Student: Here are the two sequences we're working from.
Target, acyl carrier protein from Ureaplasma: MDVRQTISKIAQQKKINLNQLVNEEANLKTLGIDSLAAMDLIVDIEDALNVRLSDEELVSIQTLGDLIKTFEKHV
Starting binder, a nanobody: EVQLLESGGGLVQPGGSLRLSCAASGRTDSINAMGWFRQAPGKGREFVATIIDIKDRTYYGDSVKGRFTISRDNSKNTAYLQMNSLRAEDTAVYYCAADTDASLAISSPNSYDYWGQGTQVTVSS

A model of the two together, with the target as the first chain:
Amino acid sequence: MDVRQTISKIAQQKKINLNQLVNEEANLKTLGIDSLAAMDLIVDIEDALNVRLSDEELVSIQTLGDLIKTFEKHV
Amino acid sequence: EVQLLESGGGLVQPGGSLRLSCAASGRTDSINAMGWFRQAPGKGREFVATIIDIKDRTYYGDSVKGRFTISRDNSKNTAYLQMNSLRAEDTAVYYCAADTDASLAISSPNSYDYWGQGTQVTVSS
């Protein structure tokens, strides 16, 4: 499954506008995603891809690019 | 205000098991995560495990993964740490911690707002 498509689908389901992942340098806070919303998004992506991130990987995620690259390591 | 009270520490032989409990009281509806850290003499606080409110997802430090299990009793606002296959290097004071600000840095002590006073776990023959 394409990680970008999965993230976009889940973000749409949560009514989060990631603008089709065009700007991967965008900080999640700039996209209006606070830490609670980010964790909620991450957990749903984990379930959709059947993967689990480590605590070190969680702390590394600040941008949309970080989110994509981190999950791509697992598929 | 959240208060945390640990219990279940003690002396155990290598290969043995202990179960730690952390009872939360006060404004417990504000807790987004409950976790355990440990501190051996002369060391900083090491991340052990945390459980978050989102789908009860759990996370473990590398040194305890596969041996320790964190869980939560939702009806009592109590977190548990089941510690199996204990080793001498697990000897430490174990601290319960609660996060009310929701942070992705779940393994950082700085992400936790409330702390228990700690319970000693000693693994020795």
């Amino acid at each position: 499954m394409d990680v970008r498509q999965t993230i976009s689908k889940i973000a749409q389901q949560k009514k989060i506008n990631l603008n089709q992942l065009v700007n991967e340098e965008a900080n999640l806070k700039t996209l209006g995603i606070d830490s609670l919303a980010a964790m909620d998004l991450i957990v749903d992506i984990e379930d959709a891809l059947n993967v689990r991130l480590s605590d070190e990987e969680l702390v590394s995620i600040q941008t949309l690019g970080d989110l994509i690259k981190t999950f791509e390591k697992h598929v | 205000e959240v208060q945390l009270l640990e219990s279940g520490g003690g002396l155990v032989q290598p290969g043995g098991s202990l179960r730690l409990s952390c009872a939360a009281s006060g404004r417990t509806d504000s807790i987004n995560a409950m976790g355990w850290f440990r501190q051996a003499p002369g060391k900083g606080r090491e991340f052990v495990a945390t459980i978050i409110d989102i789908k009860d997802r759990t996370y473990y430090g590398d040194s305890v993964k596969g041996r320790f299990t964190i869980s939560r009793d939702n009806s009592k606002n109590t977190a548990y740490l089941q510690m199996n296959s204990l080793r001498a290097e697990d000897t430490a004071v174990y601290y319960c911690a609660a996060d009310t600000d929701a942070s992705l840095a779940i393994s950082s002590p700085n992400s936790y707002d409330y702390w228990g006073q700690g319970t000693q776990v000693t693994v020795s023959s």
What does the site look like?

Tutor: Acyl carrier proteins ferry growing fatty acid chains, and this one offers a greasy patch beside an acidic one. On the target, L36, M39, V43 and L58 are greasy, while D44, E46, D47 and D55 carry negative charge. Binder residues are numbered straight along the chain. In CDR2, I52 and I54 sit on the target's M39, K55 and R57 form salt bridges with its acids, and Y59 lies against L58. In CDR3, A102 touches L36, L104 covers A38, M39 and I42, I106 reaches D55 and L58, and S107 hydrogen-bonds to D55. Nothing here has been tested in a lab: the structures are modelled, and each effect is called from how a structure prediction model scores the interface.

Student: Take Y59R in CDR2 with L104V in CDR3. Is that mutant predicted to bind worse than the incumbent, which for now is the starting design?

Tutor: Yes, much worse, by the prediction. Y59 rests on the target's L58, and L104 on A38, M39 and I42. The mutant's modelled pose is too uncertain to read new contacts from. Valine is smaller than leucine, so it may fill the greasy patch less well, but the two mutations can't be separated. The incumbent stays.

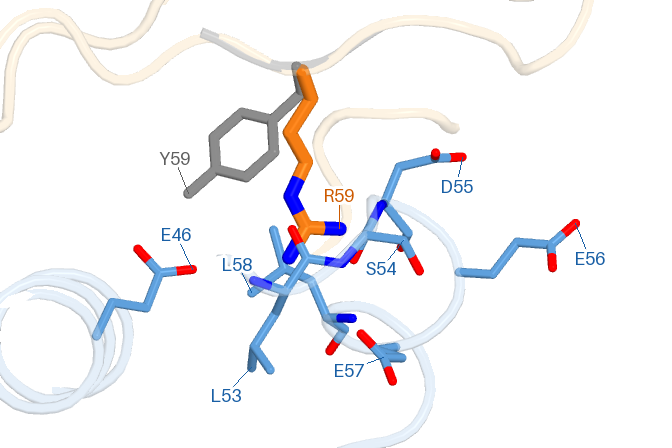
Y59R laid onto the earlier design's pose, with the old side chain gray, the new one orange and target residues including D55, E56 and L58 blue. The close-ups each come from a single predicted structure, whose polar contacts are dashed; the text counts only contacts that most of the models share.

Student: Next, I52L and D53S in CDR2, plus A102G in CDR3. Stronger or weaker?

Tutor: Weaker, the model predicts, though not drastically. In the incumbent, I52 sits on the target's M39 and A102 on L36, while D53 has no lasting contact. Glycine has no side chain to offer L36, which may contribute. The new pose isn't reliable enough to show more, and the blame can't be divided among three mutations. The incumbent is unchanged.

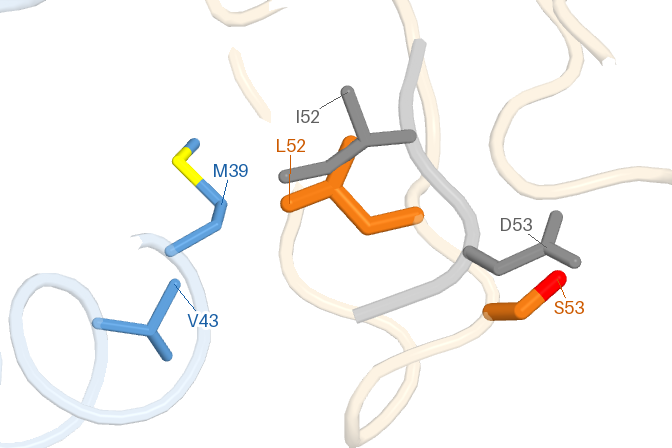
Close-up of I52L and D53S near the target's M39 and V43.

Student: How would you rate K55N, R57L and Y59I, all in CDR2, as a modification to the binder's binding?

Tutor: Very harmful, most likely. K55 pairs with the target's D44 and D47, and R57 with E46 and D47. Asparagine and leucine carry no charge, so those salt bridges cannot form, a plausible reason for the predicted drop. Y59I also changes the contact with L58, and its share is unknown. The mutant is dropped, again without a dependable pose.

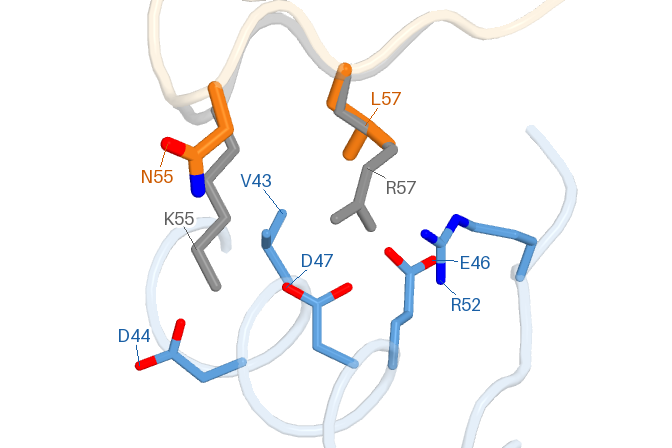
R57L and K55N laid onto the earlier design's pose, near the target's D44, E46, D47 and R52.

Student: Now a single mutation in CDR2, I54M. Does the model put it behind the incumbent?

Tutor: Yes, far behind. I54 touches the target's M39, D40 and V43. Methionine is greasy too, so the lost contacts alone don't explain so large a predicted fall, and the mutant's pose is too uncertain to help. The incumbent keeps I54.

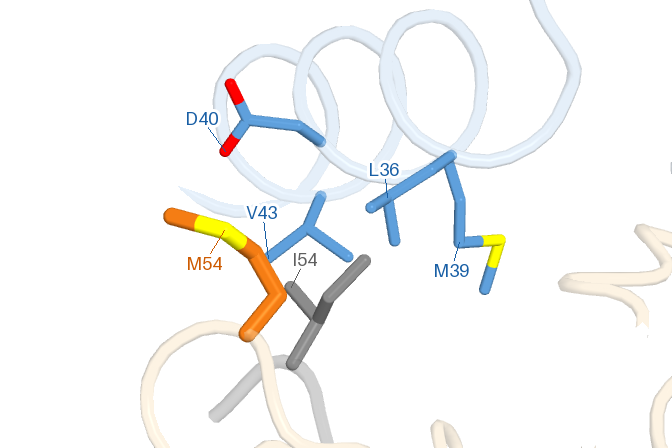
Close-up of I54M beside the target's L36, M39, D40 and V43.

Student: Then N32K, in CDR1. Is its predicted binding stronger or weaker?

Tutor: Stronger. Neither N32 nor K32 holds a lasting contact with the target in the models, so the contacts don't account for the gain. One inference is that an added positive charge suits a target this rich in acids, even at a distance. N32K is carried forward in the new incumbent.

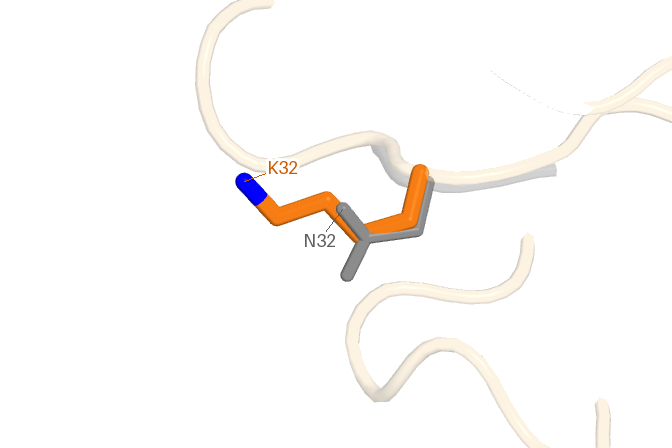
Close-up of N32K, with no target residue near enough to be drawn.

Student: On that background, R57H in CDR2 with A102V and L104R in CDR3. How does it rate?

Tutor: Strongly harmful, most likely. R57 pairs with the target's E46 and D47 and lies along V43 and R52. A102 touches L36, and L104 covers M39 and I42. L104R puts a charge where a greasy side chain sat, which probably suits that patch poorly. There's no trustworthy new pose, and no single mutation can be held responsible. The incumbent stands.

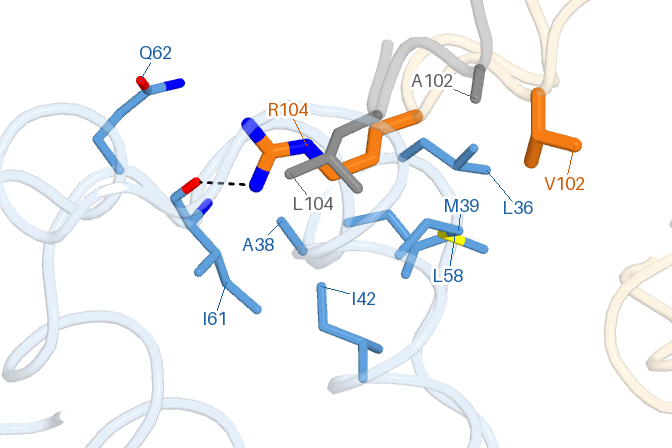
Close-up of L104R and A102V near the target's L36, M39, I42 and L58.

Student: What about T100R and A102T, both in CDR3? Is this mutant expected to bind worse?

Tutor: No, it's expected to bind better. At 100, neither threonine nor arginine keeps a steady contact. At 102, alanine touches only the target's L36, while threonine reaches both L36 and M39. Y59 also gains contact with E46. Threonine's extra size may help it cover more, but the pair was tried together, so credit is shared. Both mutations join the incumbent.

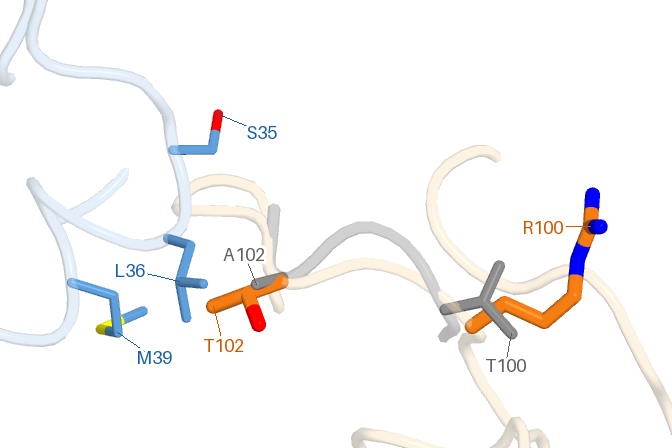
Close-up of A102T and T100R near the target's S35, L36 and M39.

Student: Now I54M returns, together with D101L and S108D in CDR3. Stronger or weaker?

Tutor: Stronger, by prediction. M54 keeps M39, D40 and V43 and adds the target's L36. D101 had no steady contact, whereas L101 lies on L36 and M39, and its backbone hydrogen-bonds with L36's backbone. D108, like S108, touches nothing lasting. K32 now reaches L36, and K55 gains packing on D44 and D47, though F47 loses D55 and Y59 loses E46. Swapping a charge for a greasy side chain at 101 plausibly suits this patch. I54M alone looked bad on an earlier background, so its effect seems to depend on context. All three mutations are carried forward.

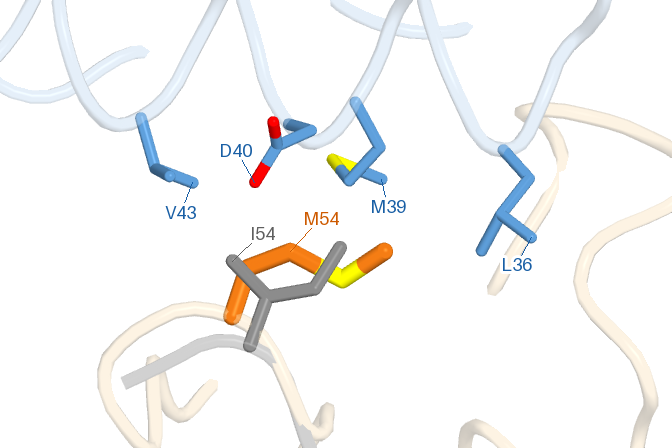
Close-up of I54M beside the target's L36, M39, D40 and V43.

Student: Try three CDR3 mutations on that: L101F, L104Y and I106L. How do they rate?

Tutor: Very harmful, most likely. F101 still covers the target's L36 and M39 and adds S35, but loses the backbone hydrogen bond with L36. Y104 gives up M39, though it gains A38 and its side chain hydrogen-bonds to the backbone of I61. L106 loses D55 and only grazes L58, where I106 touched both. The looser fit at 106 may matter, but the three can't be untangled. The incumbent holds.

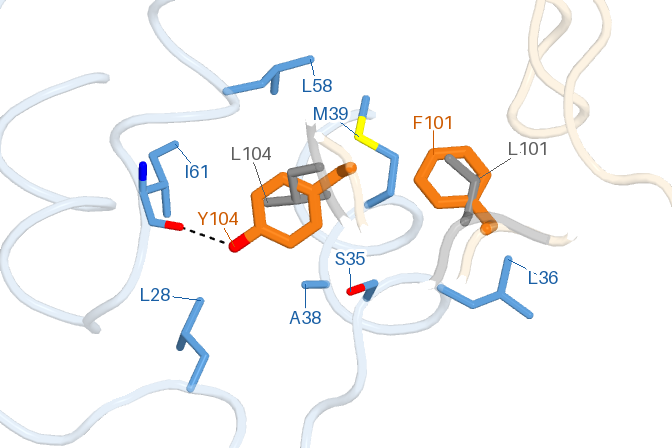
Close-up of L104Y and L101F near the target's S35, L36, M39, L58 and I61.

Student: I106P on its own, then. Does the model rank it below the incumbent?

Tutor: Yes, well below. P106 still touches the target's D55 and L58, just as I106 does, and the only listed loss is K32's contact with L36. Contacts explain little here. Proline stiffens a backbone, so the loop may settle less well, but that's an inference. I106 is kept.

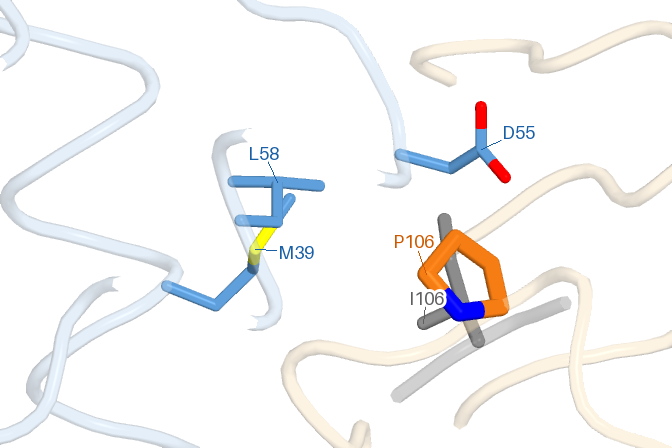
Close-up of I106P near the target's M39, D55 and L58.

Student: And R57Q alone, in CDR2: stronger or weaker?

Tutor: Much weaker, as predicted. R57 has salt bridges with the target's E46 and D47, and its side chain hydrogen-bonds to V43's backbone. Q57 still lies on V43 and R52 and hydrogen-bonds to E46 and R52, but it has no charge for a salt bridge. T58 and Y59 gain hydrogen bonds, to R52 and E46, while K55 loses packing on D44 and D47. Losing the positive charge is the likeliest reason, and this time only one mutation is involved. R57 remains.

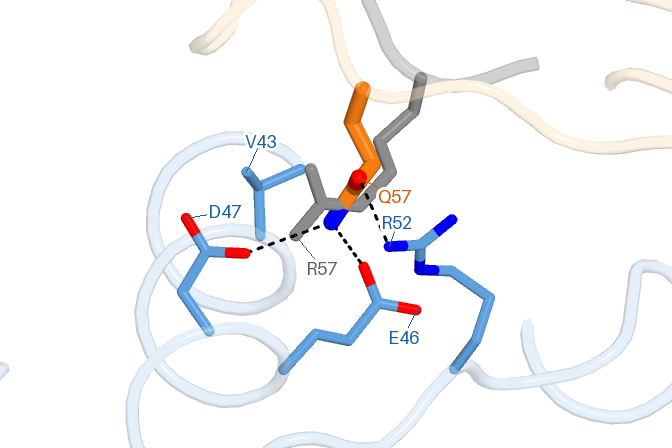
Close-up of R57Q near the target's V43, E46, D47 and R52.

Student: Then R57Y in CDR2 with T102I and I106A in CDR3. Your rating?

Tutor: Strongly harmful, most likely. Tyrosine can't replace R57's salt bridges with the target's E46 and D47, and alanine is a smaller stand-in for I106 against D55 and L58. T102's hydrogen bond to S35 comes from its backbone. The missing charge at 57 is a reasonable suspect, but the mutations came together and the new pose is unreliable. None is kept.

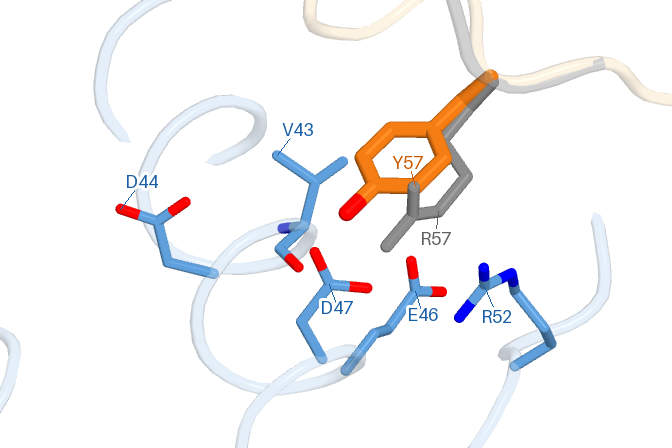
R57Y laid onto the earlier design's pose, near the target's D44, E46, D47 and R52.

Student: K55F in CDR2 and S107Y in CDR3: is this one predicted to be worse?

Tutor: Yes, much worse. K55 pairs with the target's D44 and D47 and also lies on V43. S107 hydrogen-bonds to D55. Phenylalanine is uncharged, so it can't hold those salt bridges, which may be part of the trouble. How much S107Y adds is unknown, and the modelled pose is too shaky to consult. The incumbent survives.

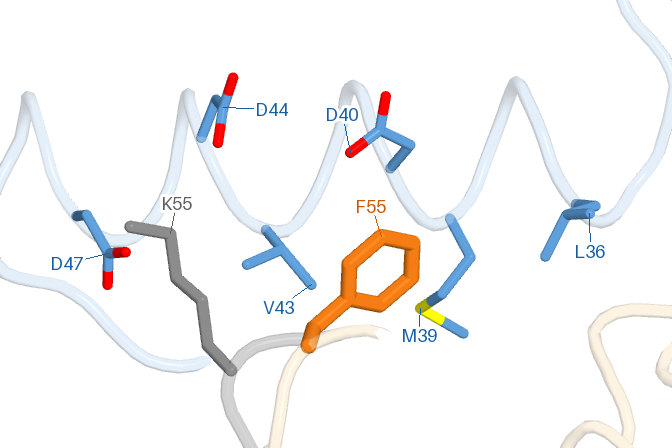
Close-up of K55F near the target's V43, D40, D44 and D47.

Student: Now K32I in CDR1 with K55H and R57Y in CDR2. Stronger or weaker?

Tutor: Far weaker, on the model's reckoning. K32 touches the target's L36, K55 pairs with D44 and D47, and R57 with E46 and D47. The mutant removes two definite positive charges and makes the one at 55 uncertain, since histidine is often neutral. That likely suits an acidic surface badly, though no mutation can be singled out and the pose isn't dependable. The incumbent stays.

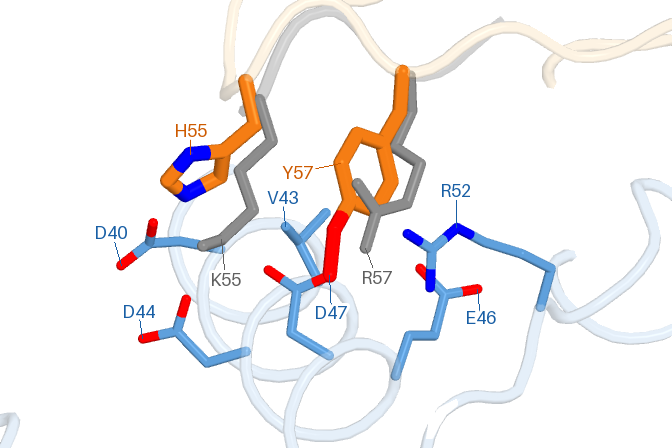
Close-up of R57Y and K55H near the target's V43, D44, E46 and D47.

Student: S107R in CDR3, alone. How does it rate?

Tutor: Harmful, most likely, though not severely. S107 hydrogen-bonds to the target's D55, and R107 swaps that for a salt bridge with the same residue. Meanwhile I106 loses its contact with L58. The larger side chain may disturb its neighbor, so a new charge pair isn't automatically a gain. S107 is retained.

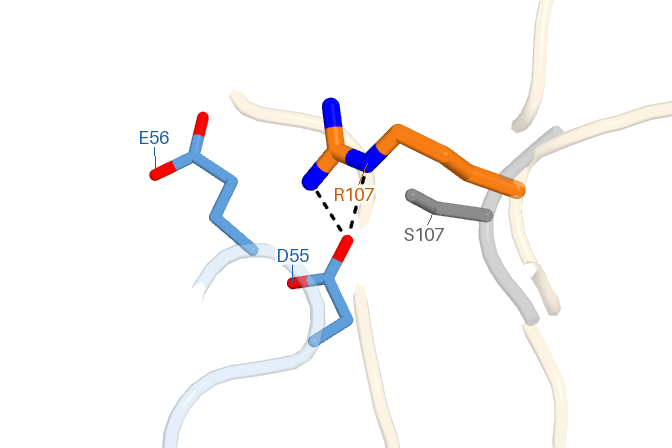
Close-up of S107R near the target's D55 and E56.

Student: And I106R alone, also in CDR3? Is it expected to bind worse?

Tutor: Yes, worse, by a clear but not huge margin. I106 packs against the target's D55 and L58. R106 loses both, leaving only a hydrogen bond from its backbone to D55. S107's backbone now bonds to D55 too, but S107 no longer packs there, and K55 loses D44. A charged side chain is probably a poor substitute for a greasy one beside L58. I106 stays.

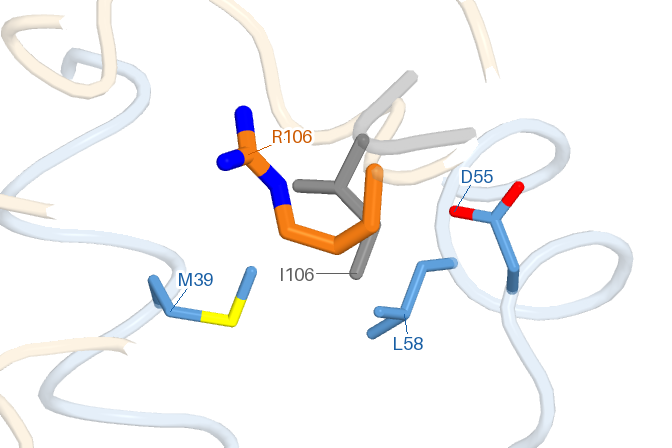
Close-up of I106R near the target's M39, D55 and L58.

Student: K55I in CDR2 with L101F in CDR3: which way does the prediction go?

Tutor: Weaker, and by a lot. K55 has its salt bridges to the target's D44 and D47. L101 covers L36 and M39 and shares a backbone hydrogen bond with L36. Isoleucine can't keep the charge pairing, a likely contributor, but L101F came with it and the new pose can't be trusted. Neither mutation is adopted.

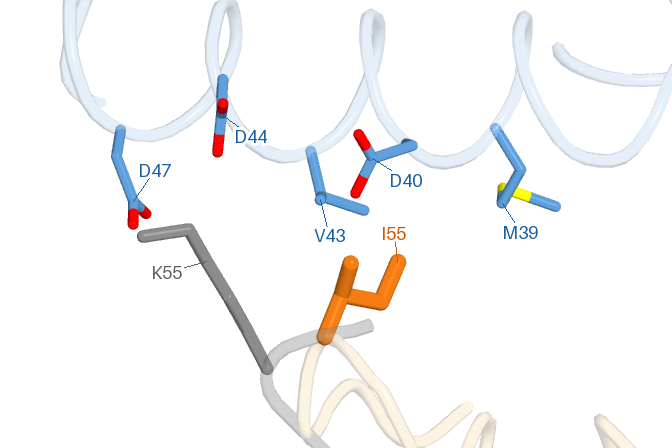
K55I laid onto the earlier design's pose, near the target's V43, D44 and D47.

Student: S103G, in CDR3. Your rating?

Tutor: Harmful, most likely, to a moderate degree. S103 only brushes the target's S35, while G103's backbone hydrogen-bonds to it. Against that, K55 loses packing on D44, and D62 comes near E56, which is also negative. Glycine's flexibility might unsettle the loop, but the contacts don't settle the matter. S103 is kept.

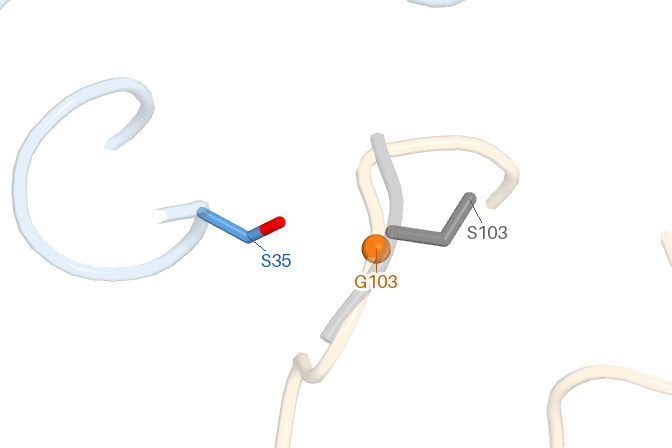
Close-up of S103G near the target's S35.

Student: So which design finishes as the best?

Tutor: The one carrying N32K, I54M, T100R, D101L, A102T and S108D. It's predicted to bind far better than the start, with moderate confidence in the modelled interface.
Best design: EVQLLESGGGLVQPGGSLRLSCAASGRTDSIKAMGWFRQAPGKGREFVATIIDMKDRTYYGDSVKGRFTISRDNSKNTAYLQMNSLRAEDTAVYYCAADRLTSLAISDPNSYDYWGQGTQVTVSS

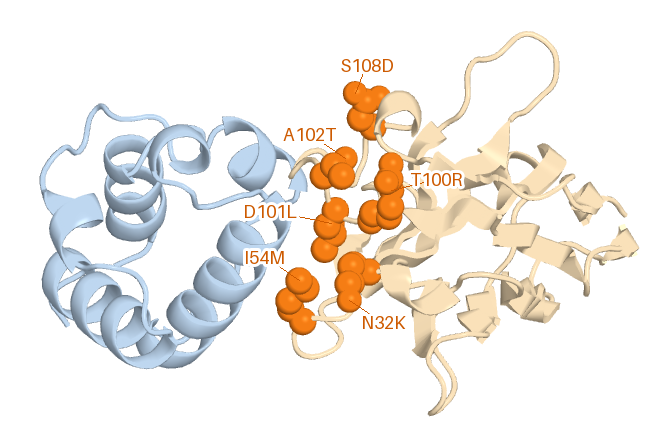
The whole final complex, target pale blue and binder pale orange, with the side chains that differ from the start as orange spheres.

Student: What does this target want from a binder, then?

Tutor: The predictions favor positive charge facing the target's D44, E46 and D47. Arginine at 57 has the clearest support, because glutamine alone is much worse there, and leucine, histidine and tyrosine appear only in losing groups. Lysine at 55 looks similarly valuable, but its replacements never came alone.

Over L36, M39 and V43, they favor greasy side chains: I52, M54, L101 and L104. Methionine at 54 comes with a caution, since it won only alongside D101L and S108D. Valine, arginine and tyrosine at 104 all sat in losing groups, as did phenylalanine at 101.

Near L58 and D55, keep isoleucine at 106, where proline and arginine each lose alone. Y59 is best left too, on grouped evidence. At 107, small, polar serine beats arginine, even though arginine pairs with D55. Threonine at 102 and serine at 103 also look preferable to what was tried.

Avoid giving up the positive charges facing the acids, placing a charge against L58, or stiffening the loop at 106. And don't judge a mutation by its contacts alone: some of these predicted effects have no visible cause in them.